# Editing a nanobody against a plant Arp2/3 subunit

The target was the 41 kDa subunit of the actin-branching Arp2/3 complex from Euphyllophyta, possibly just one domain of it. The site consisted mostly of loops, with some strand residues, and mixed tryptophans and aliphatic side chains with an acidic stretch.

Target sequence: MAAQAIHQFAECITCHAWSPDHSMIAFCPNTTEVHIYKFFTDKWEKLHVLAKHDQIVSGIDWSRSSNKIVTVSHDRNSYVWTQEGQDWVPTLVILKLNRAALCVHWSPKENKFAVGSGAKSVSICYYEQENNWWISKVIRKKHESSVTSVAWHPNNIHLATTSTDGKCRVFSTIIKGVDTRGPQAGASVDWKFGEQIAQLDLSPTWAFGVRWSPSGKTLAYAGHSSMIYFVDDVEGSPAAQNLALRDLPLRDVDSFCF

Starting nanobody: QVQLVESGGGLVQAGDSLRLSCAASGRTSSLYAGGWFRQALGKEREFVAVIILSLGSTYYTDSVKGRFTISRDNAKNTVYLQMNSLKPEDTAVYYCARQPVFRLLSYGVLDAMDYWGQGTQVTVSS

Predicted structure:
Amino acid sequence: MAAQAIHQFAECITCHAWSPDHSMIAFCPNTTEVHIYKFFTDKWEKLHVLAKHDQIVSGIDWSRSSNKIVTVSHDRNSYVWTQEGQDWVPTLVILKLNRAALCVHWSPKENKFAVGSGAKSVSICYYEQENNWWISKVIRKKHESSVTSVAWHPNNIHLATTSTDGKCRVFSTIIKGVDTRGPQAGASVDWKFGEQIAQLDLSPTWAFGVRWSPSGKTLAYAGHSSMIYFVDDVEGSPAAQNLALRDLPLRDVDSFCF
Amino acid sequence: QVQLVESGGGLVQAGDSLRLSCAASGRTSSLYAGGWFRQALGKEREFVAVIILSLGSTYYTDSVKGRFTISRDNAKNTVYLQMNSLKPEDTAVYYCARQPVFRLLSYGVLDAMDYWGQGTQVTVSS
Repeated sequence: MAAQAIHQFAECITCHAWSPDHSMIAFCPNTTEVHIYKFFTDKWEKLHVLAKHDQIVSGIDWSRSSNKIVTVSHDRNSYVWTQEGQDWVPTLVILKLNRAALCVHWSPKENKFAVGSGAKSVSICYYEQENNWWISKVIRKKHESSVTSVAWHPNNIHLATTSTDGKCRVFSTIIKGVDTRGPQAGASVDWKFGEQIAQLDLSPTWAFGVRWSPSGKTLAYAGHSSMIYFVDDVEGSPAAQNLALRDLPLRDVDSFCF
Repeated sequence: QVQLVESGGGLVQAGDSLRLSCAASGRTSSLYAGGWFRQALGKEREFVAVIILSLGSTYYTDSVKGRFTISRDNAKNTVYLQMNSLKPEDTAVYYCARQPVFRLLSYGVLDAMDYWGQGTQVTVSS
């Protein structure tokens, strides 16, 4: 193990996201603001403050390729921030939520993002090219408690969610005119928006994080234990959820941070 | 290592019913989907019905909707196809199949199935 560098940005951080090249970090210091720092040679410098939310910022995600930041807050709103020169310009996205937003993640194609909420619901926001704005659709009445984490399948259509109700679920987020299913031999199942495709009971209680592997064959989740659980598509068995105890091959799984 | 055994095929007359069964052995999970496919002489294998074992959700090709019902008994690791109001065009070899549900996210139903049974002939005479 190499020596660690330690830097304290704030007393408390509610959420964070790294820029794609890891030279910058965006975080909320338990306020209504998002602060962006850049590392120069041997120190961090504050470059930007994203100030639009009215309550604590609860989720941040930094897009991998389009250089956009999405923020969500207990104020039940989202903003998509685009960089114009040296400024970050916010665009309001109406989530159609009646409770706090808790988490947010860009889809792989960055034309959609998903927001988990305390309203037992998930907002799927997509970019409408023709009108140059974001529209949201809500997956309702599928969760019995707060949605704590969301994870996009690499196909840009399917979404895994975890809830404090102790379950992980997989949904279709297909949007007509935005998404296309790839070419497929024979018939395919025609999932509708918001249709639930899979459900598993989590062990031991519930997960605060979920991620898909890069291939989409493996789902990983972590909860209150010191373990990461894996569900493989080859076995598809609940018994495979203990693979982290005896085997930690992160093949098909990105760097996993909860 | 999933092994699938079909049963229940046979020769019947138009309008009759048949029930196909597909018993699975080996490592199985409620995170699988179970499916029925058919291949008529000289045609490509086609999707008939699929069931998500954990949820019980079912999906059918249009030509069998209202006549065929797929179901499961997870305790017996068995998937069934109840075929009612059979027609001569339903004549085919019927195959059961299984796959992990996550493969349905990336592949079409035919391409996604990993495990196949040997097939059972269903013949419907006029």

Numbering runs sequentially along each chain, without an antibody scheme, and every residue named above 126 belongs to the target. All structures and binding effects were computed, so however believable, they remain unmeasured predictions. Each round edited the incumbent, the best design up to that point.

## Round 1: Y59H and G108R

Y59H with G108R came out far behind the starting design in the prediction. Tyr59, in the binder's CDR2 loop, had rested against target Val189 and Trp191 and hydrogen-bonded to Glu195, while Gly108 in CDR3 skimmed the loop around Ala187. The variant could not be placed reliably, so a smaller ring and a crowding arginine were only candidate explanations.

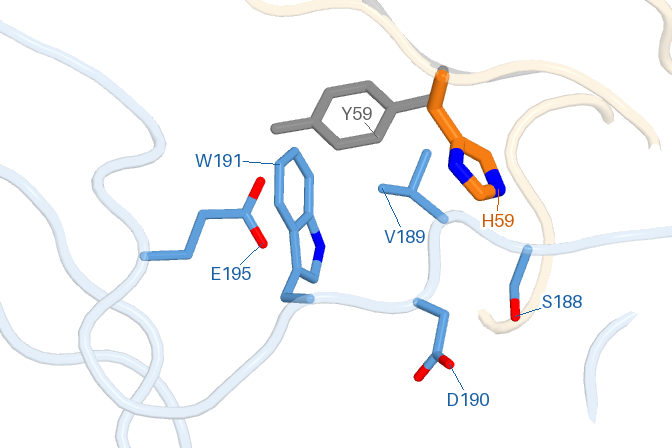
Y59H overlaid on the earlier pose near target Val189, Trp191 and Glu195, with the old side chain gray, the new one orange and target residues blue. Throughout, dashed lines are the polar contacts of just the one model drawn; the text goes by what most predictions agree on, which may be fewer bonds.

## Round 2: Y59F and P100S

Y59F and P100S were together predicted to be strongly deleterious. Phenylalanine lacked the hydroxyl for bonding to target Glu195, and serine removed a rigid CDR3 proline that had leaned on Asp233 and Val234. No dependable pose emerged, and either change could have mattered.

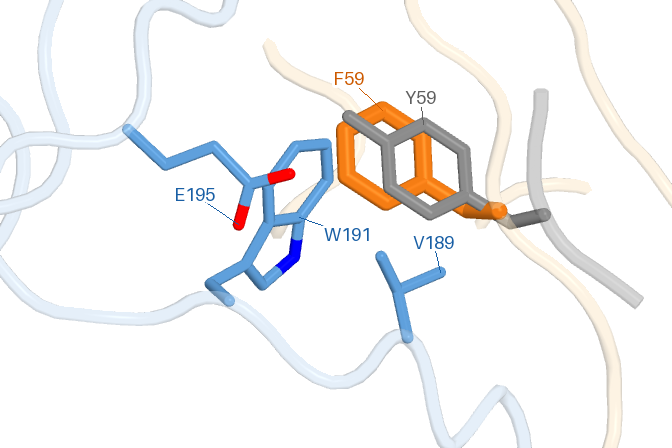
Y59F beside target Val189, Trp191 and Glu195.

## Round 3: S29D and F102L

S29D plus F102L outperformed the start in silico and became the incumbent. In CDR1, Asp29 hydrogen-bonded to target Ser237, replacing serine's bond to the Gly236 backbone. In CDR3, Leu102 kept phenylalanine's contacts with Trp212, Val231 and Asp233, losing Leu219 and gaining Asp232. This partly hydrophobic patch apparently did not require an aromatic ring, although neither edit was tested alone.

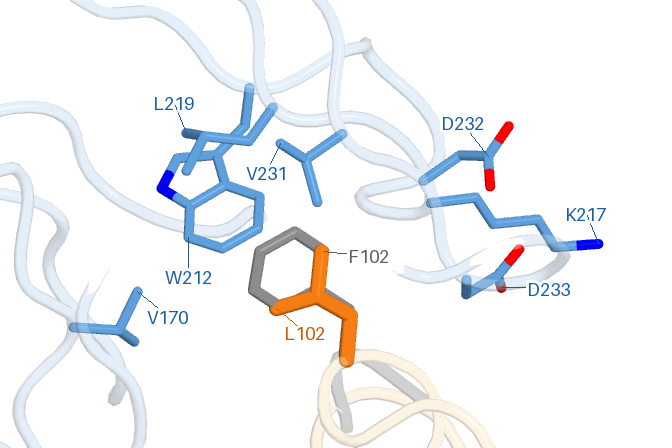
F102L among target Trp212, Leu219, Val231 and Asp233.

## Round 4: Y32K, R103P and V109I

Combining Y32K, R103P and V109I underperformed badly in silico. Binder Tyr32 had bonded to the Glu235 backbone, Arg103 had lain against Asp233, and Val109 had paired backbone to backbone with Ala187. Proline may have distorted CDR3 while removing a charge suited to the acidic stretch, but there was no trustworthy pose to check.

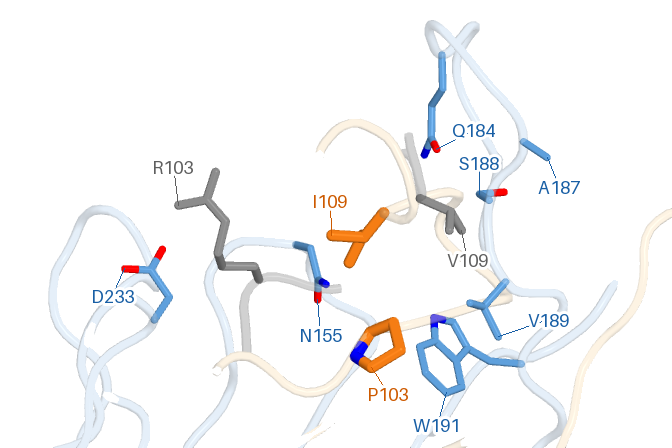
V109I and R103P superimposed on the earlier pose, near target Ala187, Ser188 and Asp233.

## Round 5: L105Q and S106Y

The prediction put L105Q with S106Y far behind the incumbent. Binder Leu105 had nestled among target His153, His158 and Trp212, whereas Ser106 only grazed His153 and Gly216. The variant's placement was uncertain; burying a polar amide or accommodating a bulky ring could each have been costly.

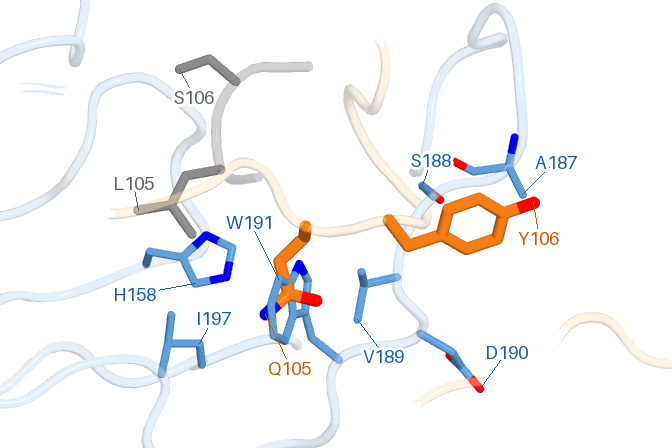
L105Q and S106Y overlaid on the earlier pose, with target His158, Trp191 and Ile197.

## Round 6: L102I and Y107V

The pair L102I and Y107V was predicted to be highly deleterious. Valine could not reproduce binder Tyr107's side-chain hydrogen bonding, and that tyrosine had bonded to target Lys217. Isoleucine, branching nearer the backbone than leucine, may have fitted poorly beside Trp212. No convincing complex was obtained.

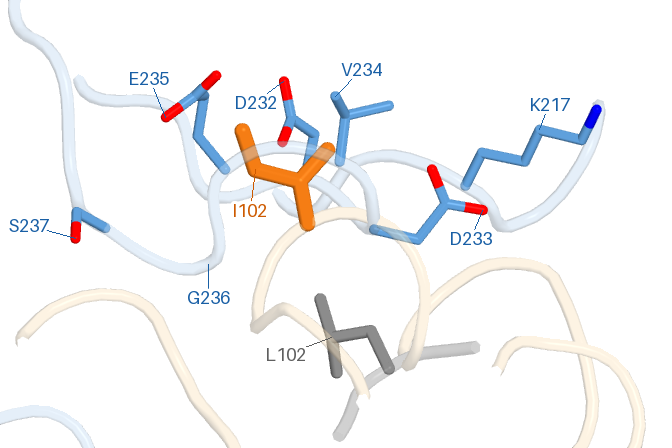
L102I placed on the earlier pose, with target Lys217, Asp232 and Asp233.

## Round 7: L55H, Y59L and R103E

With L55H, Y59L and R103E, the design fell far behind in the prediction. Binder Leu55 had lain along target Gln196, Ile197 and Ala198. Histidine made that position more polar, Leu59 lacked tyrosine's ring and hydroxyl, and Glu103 risked repelling Asp233. Without a reliable pose, these possible causes stayed unresolved.

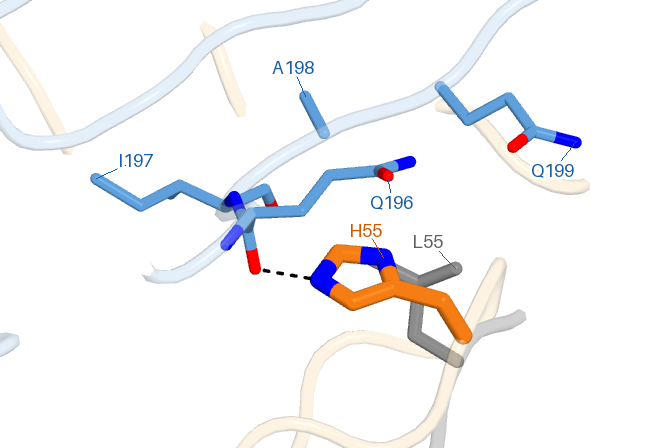
L55H alongside target Gln196 through Gln199.

## Round 8: D29S, Q99A and P100N

D29S, Q99A and P100N were jointly predicted to be beneficial and were carried forward. The restored Ser29 regained its bond to the target Gly236 backbone, and position 99 made no lasting contact before or after. Asn100 stayed against Asp233, gave up Val234 and bonded to the Asp232 backbone. Its amide, offering a donor that proline lacked, plausibly contributed.

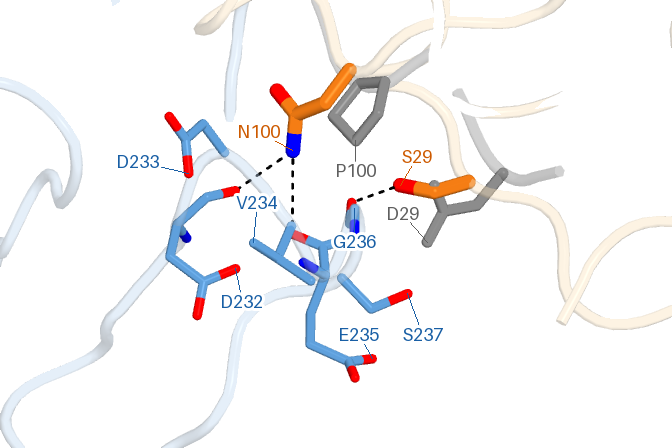
P100N and D29S along target Asp232 through Ser237.

## Round 9: A33V and S106N

Adding A33V and S106N brought the design out ahead in the prediction, making it the incumbent. Neither alanine nor valine at CDR1 position 33 engaged the target steadily. Asn106, longer than serine, hydrogen-bonded to target His153 and the Gly216 backbone, suggesting that extra polar reach helped. Binder Ile52 and Leu104 also gained hydrophobic contacts with Ile197 and Val189, respectively.

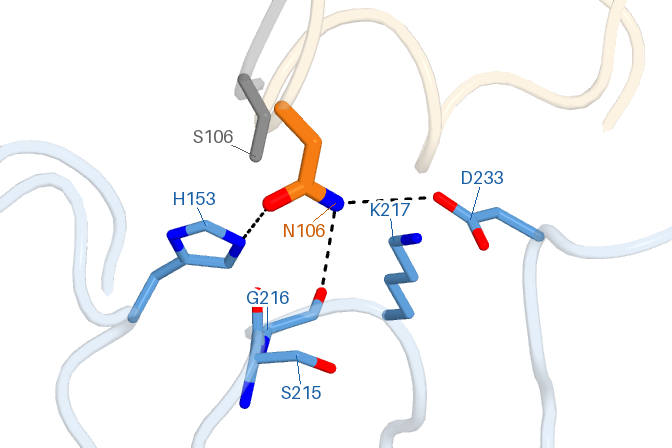
S106N near target His153 and Gly216.

## Round 10: Y32S and G108N

Y32S with G108N outperformed the incumbent in silico and replaced it. Binder Tyr32 had rested on target Gly236, whereas Ser32 hydrogen-bonded to Glu235. Asn108 settled against Gly186, where glycine had hardly engaged the loop. Binder Asp114 also gained a bond to the Glu235 backbone. These additions perhaps outweighed Asn106's lost bond to His153 and Leu102's lost contact with Val231.

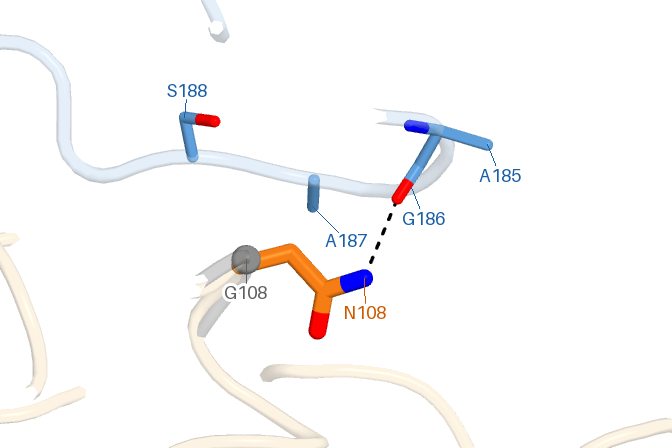
G108N beside target Ala185 through Ser188.

## Round 11: Y59R, A99L and V109T

Y59R, A99L and V109T together underperformed by a wide margin in silico. Arg59 still touched target Val189 and Trp191 but bonded to the Asp190 backbone instead of Glu195. Thr109 kept a bond to Ala187 while losing Ser188, and Leu99 found no steady partner. Binder Ser32 also released Glu235, so lost bonds to both glutamates may have contributed.

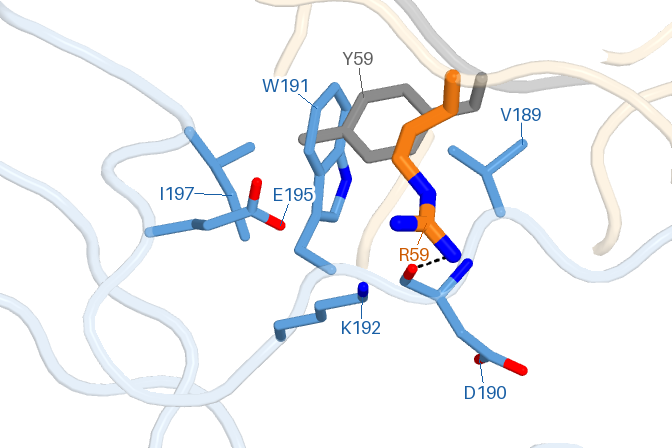
Y59R among target Asp190, Trp191 and Glu195.

## Round 12: S57P, V101S and D114I

The combination of S57P, V101S and D114I was predicted to be severely deleterious. Binder Ser57 had only brushed target Gln196, and Val101 had skirted Ile197 and Ala198, but Asp114 had bonded to the Glu235 backbone. The variant lacked a credible pose; losing that polar contact or stiffening CDR2 might explain why.

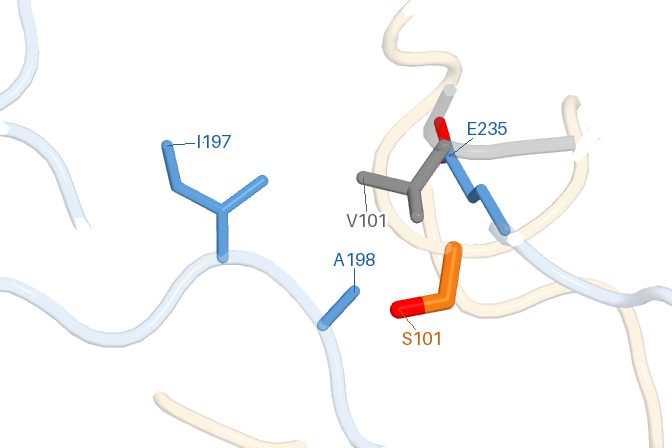
V101S near target Ile197, Ala198 and Glu235.

## Round 13: S29H, L55N and N106R

S29H, L55N and N106R came out behind in the prediction. His29 remained peripheral, and Asn55 exchanged leucine's broad packing for a bond to the target Gln196 backbone. Arg106 traded the Gly216 hydrogen bond for a salt bridge with Asp233, while binder Tyr59 lost its packing against Trp191. The new polar contacts apparently did not repay the losses.

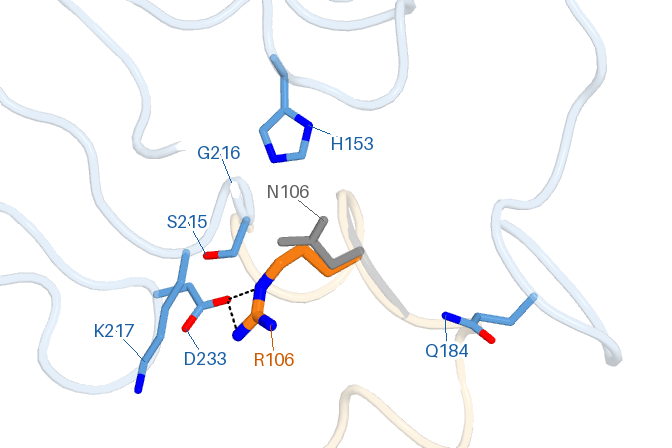
N106R beside target Gly216, Lys217 and Asp233.

## Round 14: N106V and Y107E

N106V with Y107E underperformed the incumbent heavily in silico. The binder's hydrogen bonds to target Gly216 and Lys217 vanished, neither replacement held a contact, and the pose shifted. Glutamate might have seemed a natural partner for lysine, but no salt bridge formed.

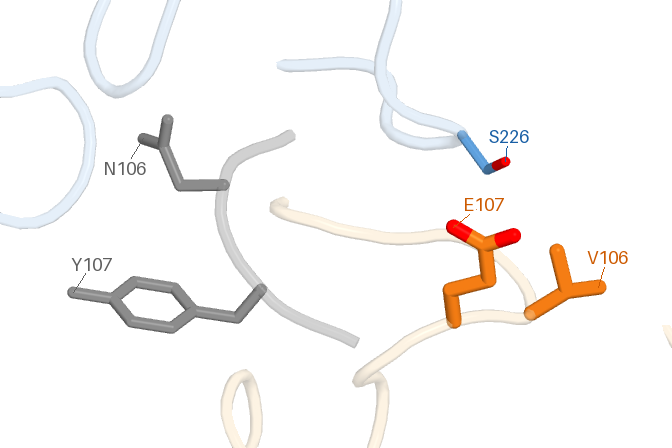
N106V and Y107E, with the old binder overlaid on the new pose and target Ser226 drawn.

## The final design

The best design came from round 10 and finished far ahead of the start in the prediction, with a confidently modelled interface. It carried Y32S, A33V, Q99A, P100N, F102L, S106N and G108N.

Final nanobody: QVQLVESGGGLVQAGDSLRLSCAASGRTSSLSVGGWFRQALGKEREFVAVIILSLGSTYYTDSVKGRFTISRDNAKNTVYLQMNSLKPEDTAVYYCARANVLRLLNYNVLDAMDYWGQGTQVTVSS

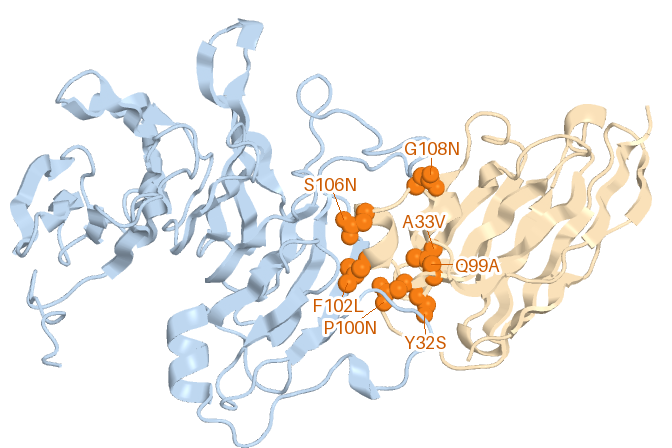
The final complex, with the target pale blue, the binder pale orange and side chains differing from the start as orange spheres.

## What this target wants

The predictions favored hydrophobic binder residues around the target's tryptophans: Leu102 and Leu105 against Trp212, and Leu104 and Tyr59 against Val189 and Trp191, with the tyrosine also bonding to Glu195. Leu31, Ile52 and Leu55 covered the strand from Ile197 to Leu200.

Along the target's loops, they favored uncharged polar side chains: Ser32 for Glu235, Asn100 and Asn106 for the Asp232 and Gly216 backbones, Tyr107 for Lys217, and Asn108 beside Gly186.

They disfavored designs that replaced Tyr59, Arg103, Tyr107 or Asp114, or made Leu55 or Leu105 polar. Because every edit arrived with others, these were preferences among combinations, and no single residue was shown to be essential.